Biochemist: The target is a bacterial DUF985 domain-containing protein: MSRYITLLLFIGLAWGQSQDLSVDELIKHLDLEPHPAGGLFFRQTYKSDGVIPKSVLPKDYHGDRNYNTLIYSLLPEGAKIKFHKLHSDETLHFYIGGPMTIVQISPKGEVEQIILGQEIFKRHQLQHIIPAGYWFGIYSLKGSKYSLYGASVSPGFEYDDFIDGDKEQLLKQFPNAKDIINFIMD

The starting design is a 67-residue minibinder: MSFEEVLRLLDESDYSPEEKRRVRAYLEKAQATSDPDSQFARDYKGLVALVERHARRGRARARAARR

Structure prediction before any mutation:
């Protein structure tokens, strides 16, 4: 009896310490910066040397692109990433922390919410692909102190590909998503 | 375009006050770095284009509000 109680207390202490990483410690250790678009801290960790010529890219691209770019992304408690759209697919990989929700709107107006997180038996996803041309935003789920994830973009990200959402235009185009647009774009 | 002009466009933009502070800080880091391969230096041109877009939105909204 006492041996099991001691073991359970030890396991609980180890679990608690793994959950006590602070946002400030992660920012410092991973050398993260506030993202200019807001809502998260990030650092680009990889940009391919390989080049895809503009001539073989879809016409929405205005120049050559590298094969792939990858960032660390840290979403703190209560943070939101506003709706935006890319010309490329974005693949998200969940690393550690509490869950977060991806909200995406297809070009046809179909709304989907995906929970990225570690509790796979609660239907949290460990990875998700946001297809090119989807509007998407991200918000921290209640109780999450932070979410650390990776985001890769292929063809590689350039700010020329970043299309920031306009709240009024999104509300006009997707009246069926009014509540979630208002929440994400507040 | 000069950095002073970029900051003027940011002030005219439809970014919120908090967003303006954040974008300014990133742009200032891009100006301060001596490493042309740093993330900040590589992002500068594209981020300026984004600021220009938001400045156009801000001016259009200011014009509409005066009518």
């Amino acid at each position: 009896m006492s041996r099991y109680i001691t073991l359970l207390l030890f396991i609980g202490l180890a679990w608690g310490q793994s959950q006590d990483l602070s946002v400030d410690e992660l920012i410092k250790h991973l050398d993260l910066e506030p993202h200019p678009a807001g809502g998260l801290f990030f650092r680009q960790t990889y940009k391919s040397d390989g080049v895809i010529p503009k001539s073989v890219l879809p016409k929405d691209y205005h120049g050559d692109r590298n094969y792939n770019t990858l960032i660390y992304s840290l979403l703190p408690e209560g943070a939101k990433i506003k709706f935006h759209k890319l010309h490329s697919d974005e693949t998200l990989h969940f690393y550690i922390g509490g869950p977060m929700t991806i909200v995406q709107i297809s070009p046809k107006g179909e709304v989907e919410q995906i929970i990225l997180g570690q509790e796979i038996f609660k239907r949290h996803q460990l990875q998700h692909i946001i297809p090119a041309g989807y509007w998407f935003g991200i918000y921290s789920l209640k109780g999450s102190k932070y979410s650390l994830y990776g985001a890769s973009v292929s063809p590689g990200f350039e700010y020329d590909d970043f299309i920031d959402g306009d709240k009024e235009q999104l509300l006009k185009q997707f009246p069926n998503a009014k509540d979630i647009i208002n929440f994400i774009m507040d | 375009m000069s950095f002073e002009e970029v900051l003027r466009l940011l002030d005219e933009s439809d970014y919120s006050p908090e967003e303006k502070r954040r974008v300014r800080a990133y742009l200032e880091k891009a100006q301060a770095t001596s490493d042309p391969d740093s993330q900040f230096a590589r992002d500068y041109k594209g981020l300026v284009a984004l600021v220009e877009r938001h400045a156009r939105r801000g001016r259009a909204r200011a014009r509409a509000a005066r009518r």

How does it sit?

Structural biologist: Its second helix lies against the target loop around Pro36. Its third covers target Tyr159 and Phe162 and sets arginines against acidic Asp164 and Asp166. All structures and outcomes here are computational predictions, with no assay behind them.

Biochemist: Take tyrosine 15 to phenylalanine, leucine 50 to arginine and valine 51 to isoleucine. Only Leu50 has a steady contact, target Phe162. Does binding change?

Structural biologist: Predicted binding improves, making this the parent sequence. Arg50 keeps target Phe162, reaches Ala37 and forms a salt bridge with Asp164, which binder Phe15 grazes. Arginine plausibly suits an aromatic ring beside an acid, with its greasy stem and charged tip, though no substitution is isolated.

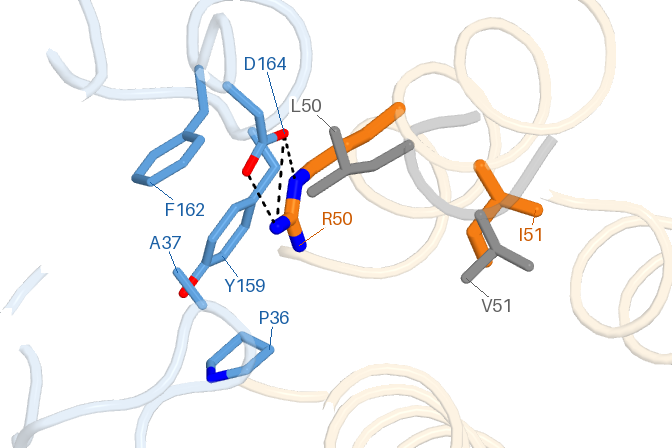
Leucine 50 to arginine and valine 51 to isoleucine near target Phe162 and Asp164, with old side chains gray, new ones orange and target residues blue. These views use one predicted model apiece and draw its polar contacts as dashes; only those that persist from model to model count as bonds in the text.

Biochemist: Which way does binding move with leucine 47 to tyrosine, alanine 49 to leucine and arginine 50 to glutamate? Leu47 touches target Pro36 and Tyr159, Ala49 target Asp160, and Arg50 holds that bridge.

Structural biologist: Sharply downward, in the prediction. No reliable pose emerges; glutamate may be repelled by target Asp164.

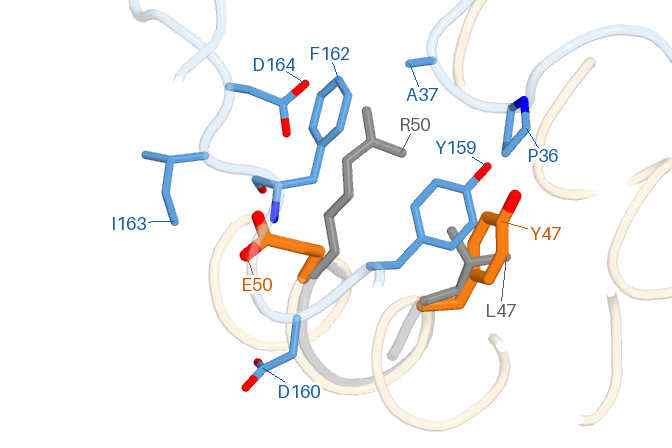
Arginine 50 to glutamate and leucine 47 to tyrosine, overlaid on the parent pose near target Tyr159 and Asp164.

Biochemist: Is leucine 47 to arginine, with arginine 50 to glutamate and arginine 53 to aspartate, a gain or a loss? Besides the contacts just described, Arg53 bonds to target Asp160 and Phe162.

Structural biologist: Seemingly a large loss, with no convincing modelled placement. Two new acids probably suit this acidic loop poorly.

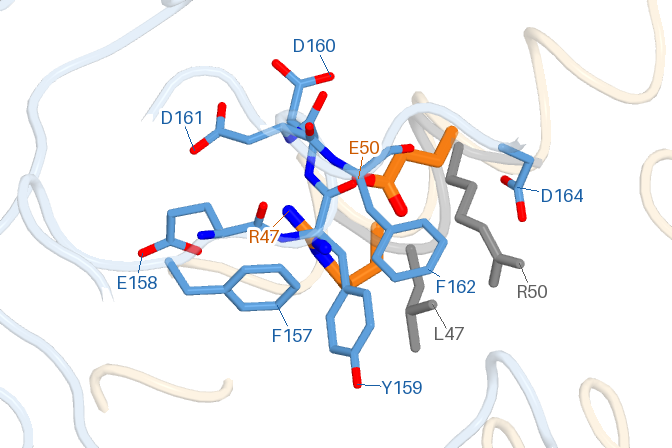
Arginine 50 to glutamate and leucine 47 to arginine, overlaid on the parent pose near target Tyr159 and Asp164.

Biochemist: What changes with glutamate 19 to arginine, glycine 46 to phenylalanine and arginine 50 to alanine? The originals respectively pair with target Lys82, graze Tyr159 and Asp160, and bridge Asp164.

Structural biologist: Predicted binding deteriorates greatly, and the pose is uncertain. Two salt bridges become impossible, and phenylalanine may not fit where glycine does.

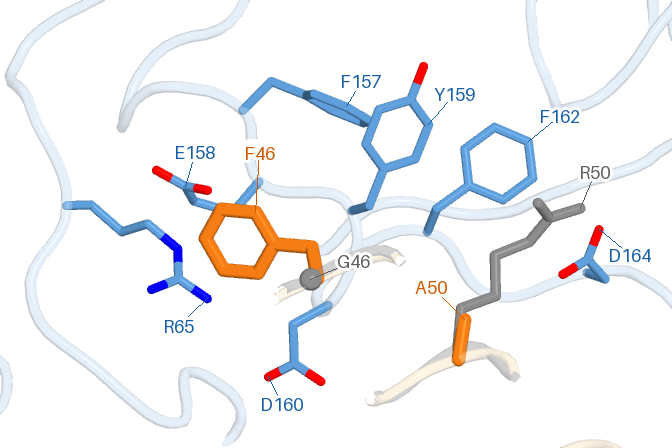
Arginine 50 to alanine and glycine 46 to phenylalanine, overlaid on the parent pose near target Tyr159 and Asp160.

Biochemist: Which direction for glutamate 19 to asparagine alone, replacing the partner of target Lys82?

Structural biologist: Downward, as modelled. Asn19 only brushes target Ala37 and Gly38, apparently too little to replace the bridge in this setting.

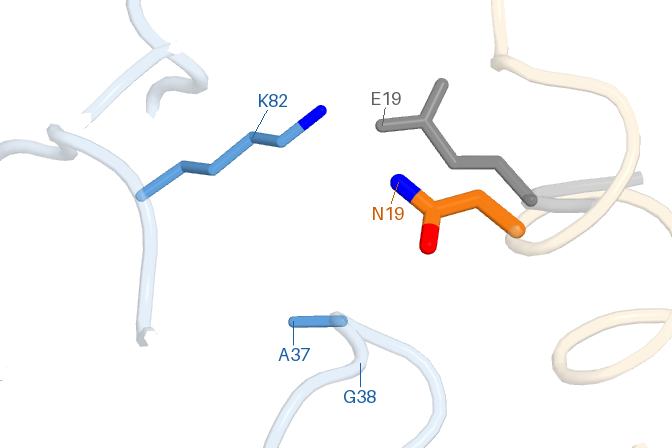
Glutamate 19 to asparagine near target Ala37, Gly38 and Lys82.

Biochemist: Gain or loss for valine 23 to threonine, phenylalanine 40 to histidine and alanine 49 to valine? These meet target Pro36, Glu33 and Asp160, respectively.

Structural biologist: A predicted gain, and the new parent sequence. His40 adds a hydrogen bond to target Glu33, while the other two keep similar contacts. A polar ring likely suits that carboxylate better, but the credit cannot be divided.

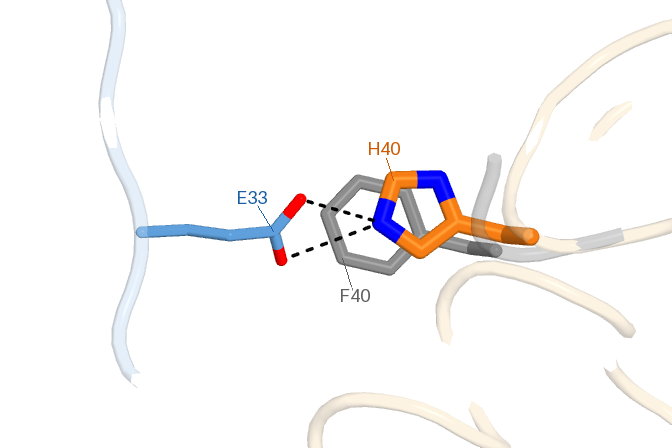
Phenylalanine 40 to histidine beside target Glu33.

Biochemist: How does binding respond to leucine 47 to arginine alone? Leu47 now rests on target Tyr159.

Structural biologist: It deteriorates greatly in the prediction. Arg47 still lies against that tyrosine and even hydrogen-bonds to it, so the cost may come from putting charge in a hydrophobic spot.

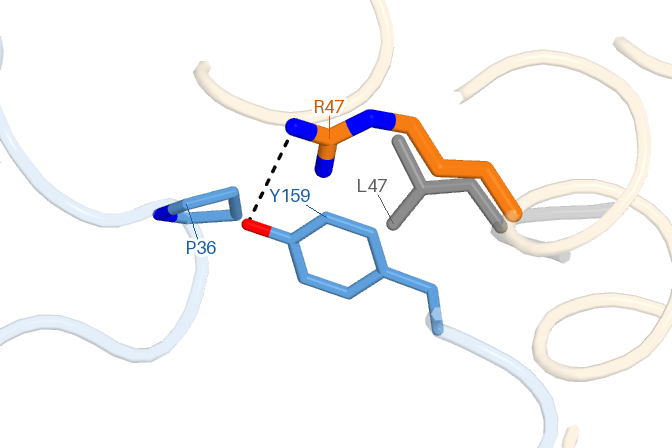
Leucine 47 to arginine near target Pro36 and Tyr159.

Biochemist: Which way with lysine 29 to glycine, arginine 42 to asparagine and arginine 57 to proline? Lys29 pairs with target Glu33, Arg42 contacts target Gln44 and Lys47, and Arg57 skims target Asp164 and Asp166.

Structural biologist: Steeply downward, as computed. Gly29 and Pro57 make no steady contact, Asn42 makes little, and binder Arg61 loses its bridge to target Asp166. Glycine and proline may also destabilize the helices.

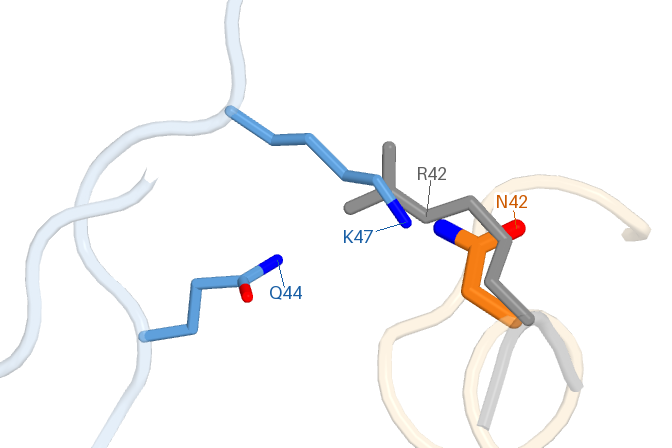
Arginine 42 to asparagine near target Gln44 and Lys47.

Biochemist: How would you judge glutamine 39 to leucine, aspartate 43 to glutamate and leucine 47 to phenylalanine? Gln39 bonds to the backbone of target Gln44; the others lean on target Tyr159.

Structural biologist: A large predicted loss. Their packing survives, but leucine cannot make that hydrogen bond, and binder Arg22 loses one to target His35. The larger side chains may crowd target Tyr159.

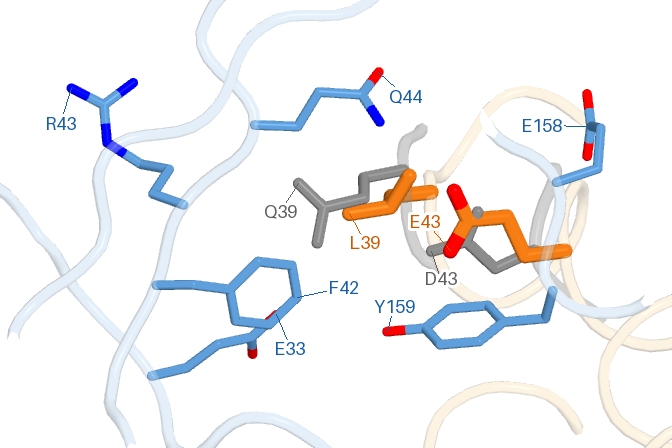
Glutamine 39 to leucine and aspartate 43 to glutamate near target Gln44 and Tyr159.

Biochemist: What happens with threonine 23 to leucine, arginine 42 to serine and arginine 50 to asparagine? Their target partners include Pro36, Gln44 and Asp164, respectively.

Structural biologist: Modelled binding deteriorates. Leu23 sits closer against target Pro36 and Asn50 bonds to the backbone of target Phe162, which seemingly cannot repay the arginines' lost hydrogen bond and salt bridge.

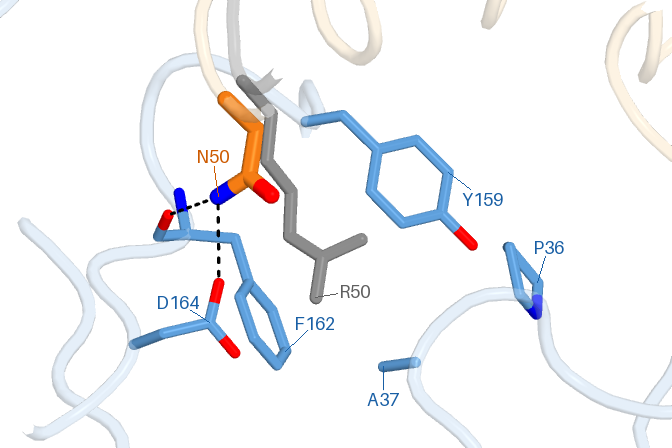
Arginine 50 to asparagine near target Phe162 and Asp164.

Biochemist: Where does binding go with arginine 22 to glutamate, lysine 29 to glutamate and arginine 53 to alanine? Arg22 grips the target's Pro36 loop, Lys29 its Glu33, and Arg53 its backbone at Asp160 and Phe162.

Structural biologist: Downward, by prediction. Glu22 keeps some packing without the backbone bonds, and positions 29 and 53 disengage. Losing donors for carbonyls and acids is the likely cost.

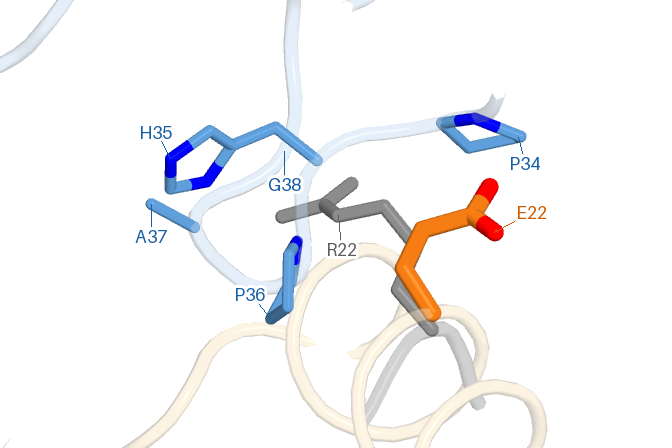
Arginine 22 to glutamate near target Pro34, His35 and Pro36.

Biochemist: Gain or loss for arginine 22 to valine, tyrosine 26 to asparagine and arginine 53 to tyrosine? Both arginines bond to target backbone, and Tyr26 covers target Glu33, Pro36 and Phe42.

Structural biologist: A heavy computed loss, and the binder shifts. Val22 retains some packing, but Asn26 and Tyr53 hardly reach the target. Both helices probably lose anchors.

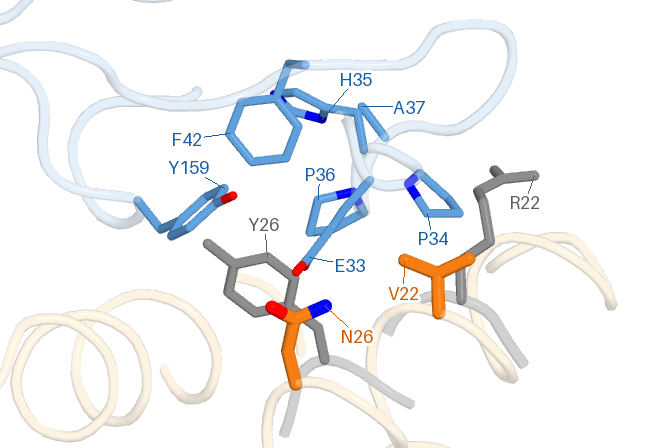
Arginine 22 to valine and tyrosine 26 to asparagine near target Pro34, Pro36 and Phe42.

Biochemist: Does aspartate 43 to valine change binding? Asp43 lies against target Tyr159, near the like-charged Glu158.

Structural biologist: Predicted binding deteriorates greatly. Val43 keeps the tyrosine contact, yet binder Arg22, Tyr26 and Gln39 each lose an interaction. The local contacts do not explain so large a drop.

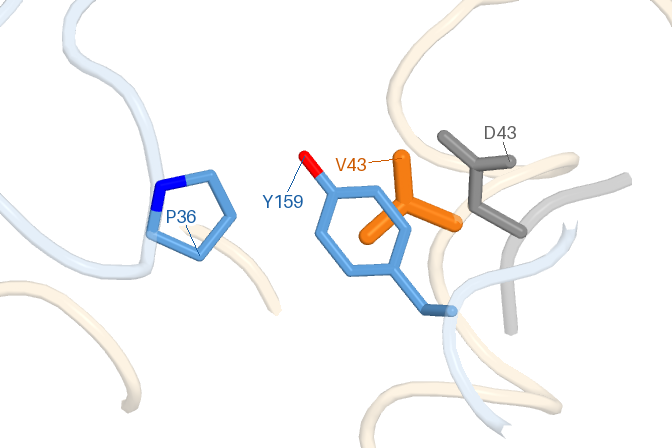
Aspartate 43 to valine near target Pro36 and Tyr159.

Biochemist: Which direction with histidine 54 to asparagine? His54 touches and hydrogen-bonds to target Asp164.

Structural biologist: Strongly upward in the model, so this becomes the parent sequence. Asn54 makes the same contacts, while binder Glu19 regains target Lys82 and binder Arg22 trades a backbone bond from target Pro36 to Leu40. Perhaps the smaller amide lets the binder settle better; its own contacts give no explanation.

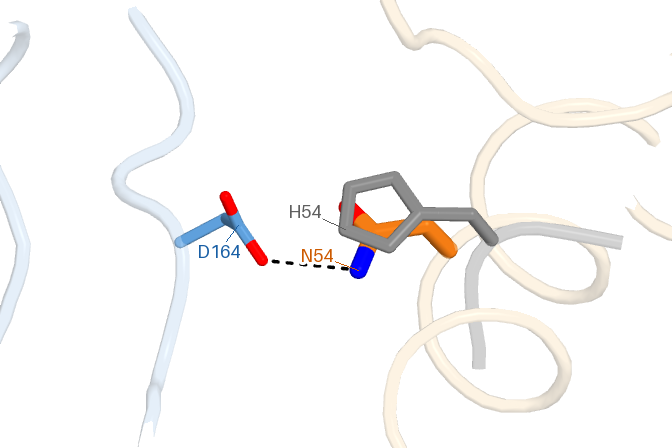
Histidine 54 to asparagine beside target Asp164.

Biochemist: What is your view of arginine 22 to lysine, valine 49 to lysine and arginine 50 to histidine? Arg22 holds the target's Pro36 loop, Val49 its Asp160, and Arg50 its Ala37, Phe162 and Asp164.

Structural biologist: Seemingly a large loss in predicted binding. Lys22 touches only target Pro34, and His50 replaces the salt bridge with a hydrogen bond. At position 22, charge alone apparently cannot reproduce arginine's branched set of donors.

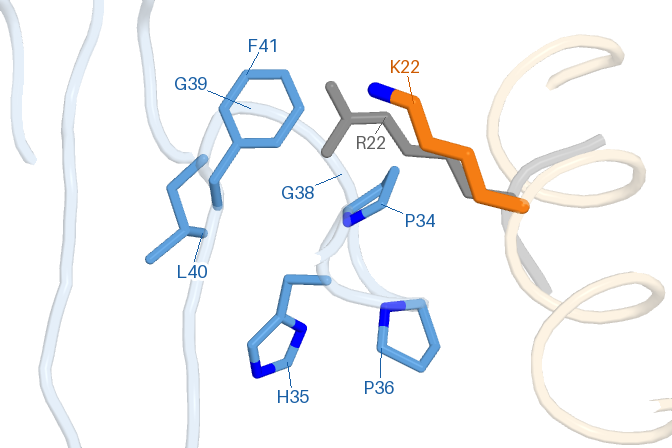
Arginine 22 to lysine near target Pro34, His35 and Leu40.

Biochemist: And the variant with glutamine 39 to alanine, leucine 47 to lysine and arginine 50 to glutamine? Their target contacts include Gln44, Tyr159 and Asp164, respectively.

Structural biologist: Expected binding deteriorates severely, leaving no dependable pose. Charge at 47 and its absence at 50 are both plausible causes.

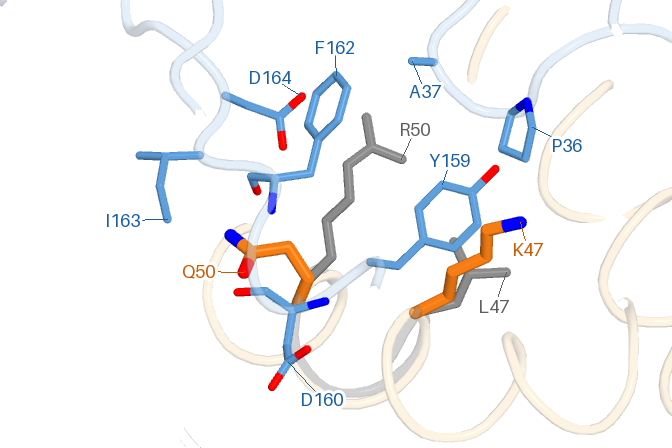
Arginine 50 to glutamine and leucine 47 to lysine, overlaid on the parent pose near target Tyr159 and Asp164.

Biochemist: Which way with glutamate 19 to asparagine, glutamine 31 to valine and arginine 42 to glutamine? Glu19 bridges target Lys82 near Asp164, Gln31 has no steady partner, and Arg42 sits near target Lys47.

Structural biologist: Predicted binding stays about flat, and the parent sequence stands. Asn19 bonds to the backbone of target Ala37, and Gln42 to target Lys47. Those bonds, with less like-charge repulsion, may offset the lost bridge this time.

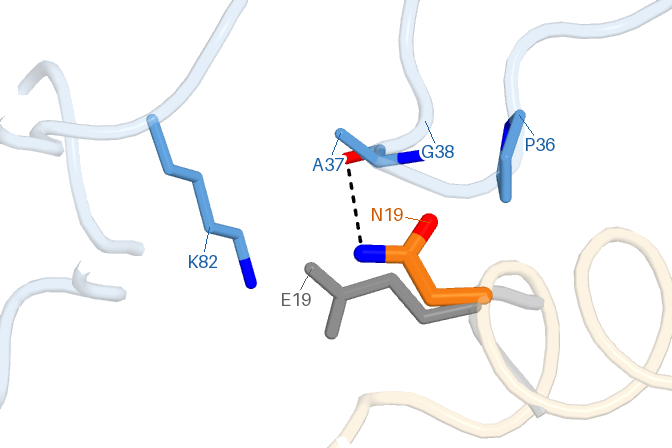
Glutamate 19 to asparagine near target Ala37 and Lys82.

Biochemist: Gain or loss for leucine 47 to valine, arginine 50 to asparagine and arginine 53 to tyrosine? Together they contact target Pro36, Ala37 and much of the stretch from Tyr159 to Asp164.

Structural biologist: A large predicted loss, without a trustworthy pose. Valine may be too short, and the acidic loop loses two positive partners.

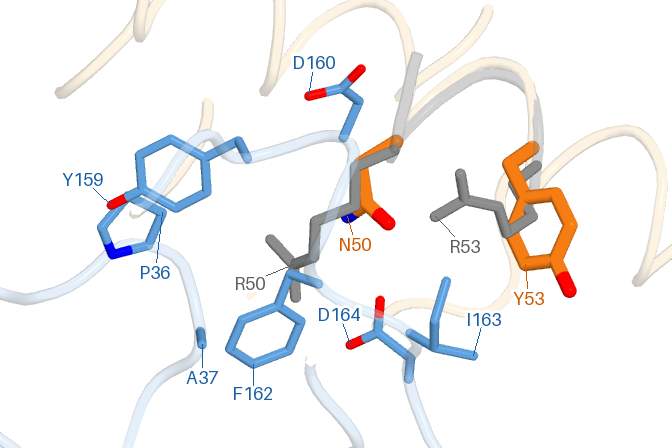
Arginine 50 to asparagine and arginine 53 to tyrosine, overlaid on the parent pose near target Asp160, Phe162 and Asp164.

Biochemist: Which design is best overall?

Structural biologist: The one carrying Phe15, Thr23, His40, Val49, Arg50, Ile51 and Asn54, predicted to bind far better than the start, with a confidently modelled interface: MSFEEVLRLLDESDFSPEEKRRTRAYLEKAQATSDPDSQHARDYKGLVVRIERNARRGRARARAARR

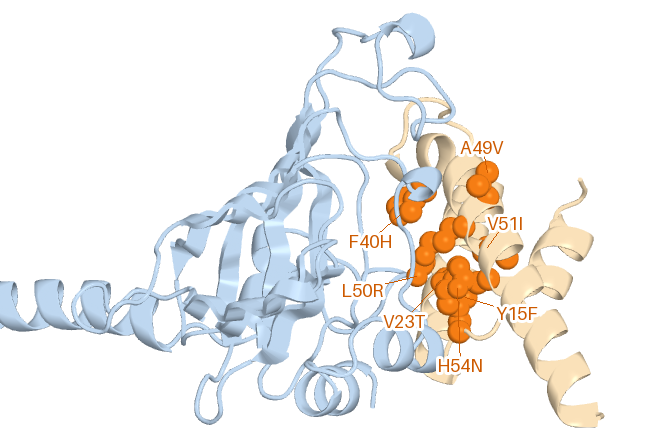
The final complex, with the target pale blue, the binder pale orange and side chains that differ from the start as orange spheres.

Biochemist: What does this target want from a binder?

Structural biologist: The predictions favor arginines at binder positions 50, 53, 57 and 61 along the target's acidic stretch from Asp160 to Asp166, with a compact amide at 54. Around target Glu33 and Pro36, they favor the binder's Arg22 for backbone bonds, Tyr26 for packing, and Lys29 and His40 as polar partners. Against target Tyr159, they favor keeping binder Asp43 and Leu47.

They disfavor acidic or neutral replacements for Arg50, charge or altered size at 47, valine at 43, and helix breakers at 29 and 57. Only positions 19, 43, 47 and 54 have single substitutions behind them; the rest is inferred from combined changes and modelled contacts.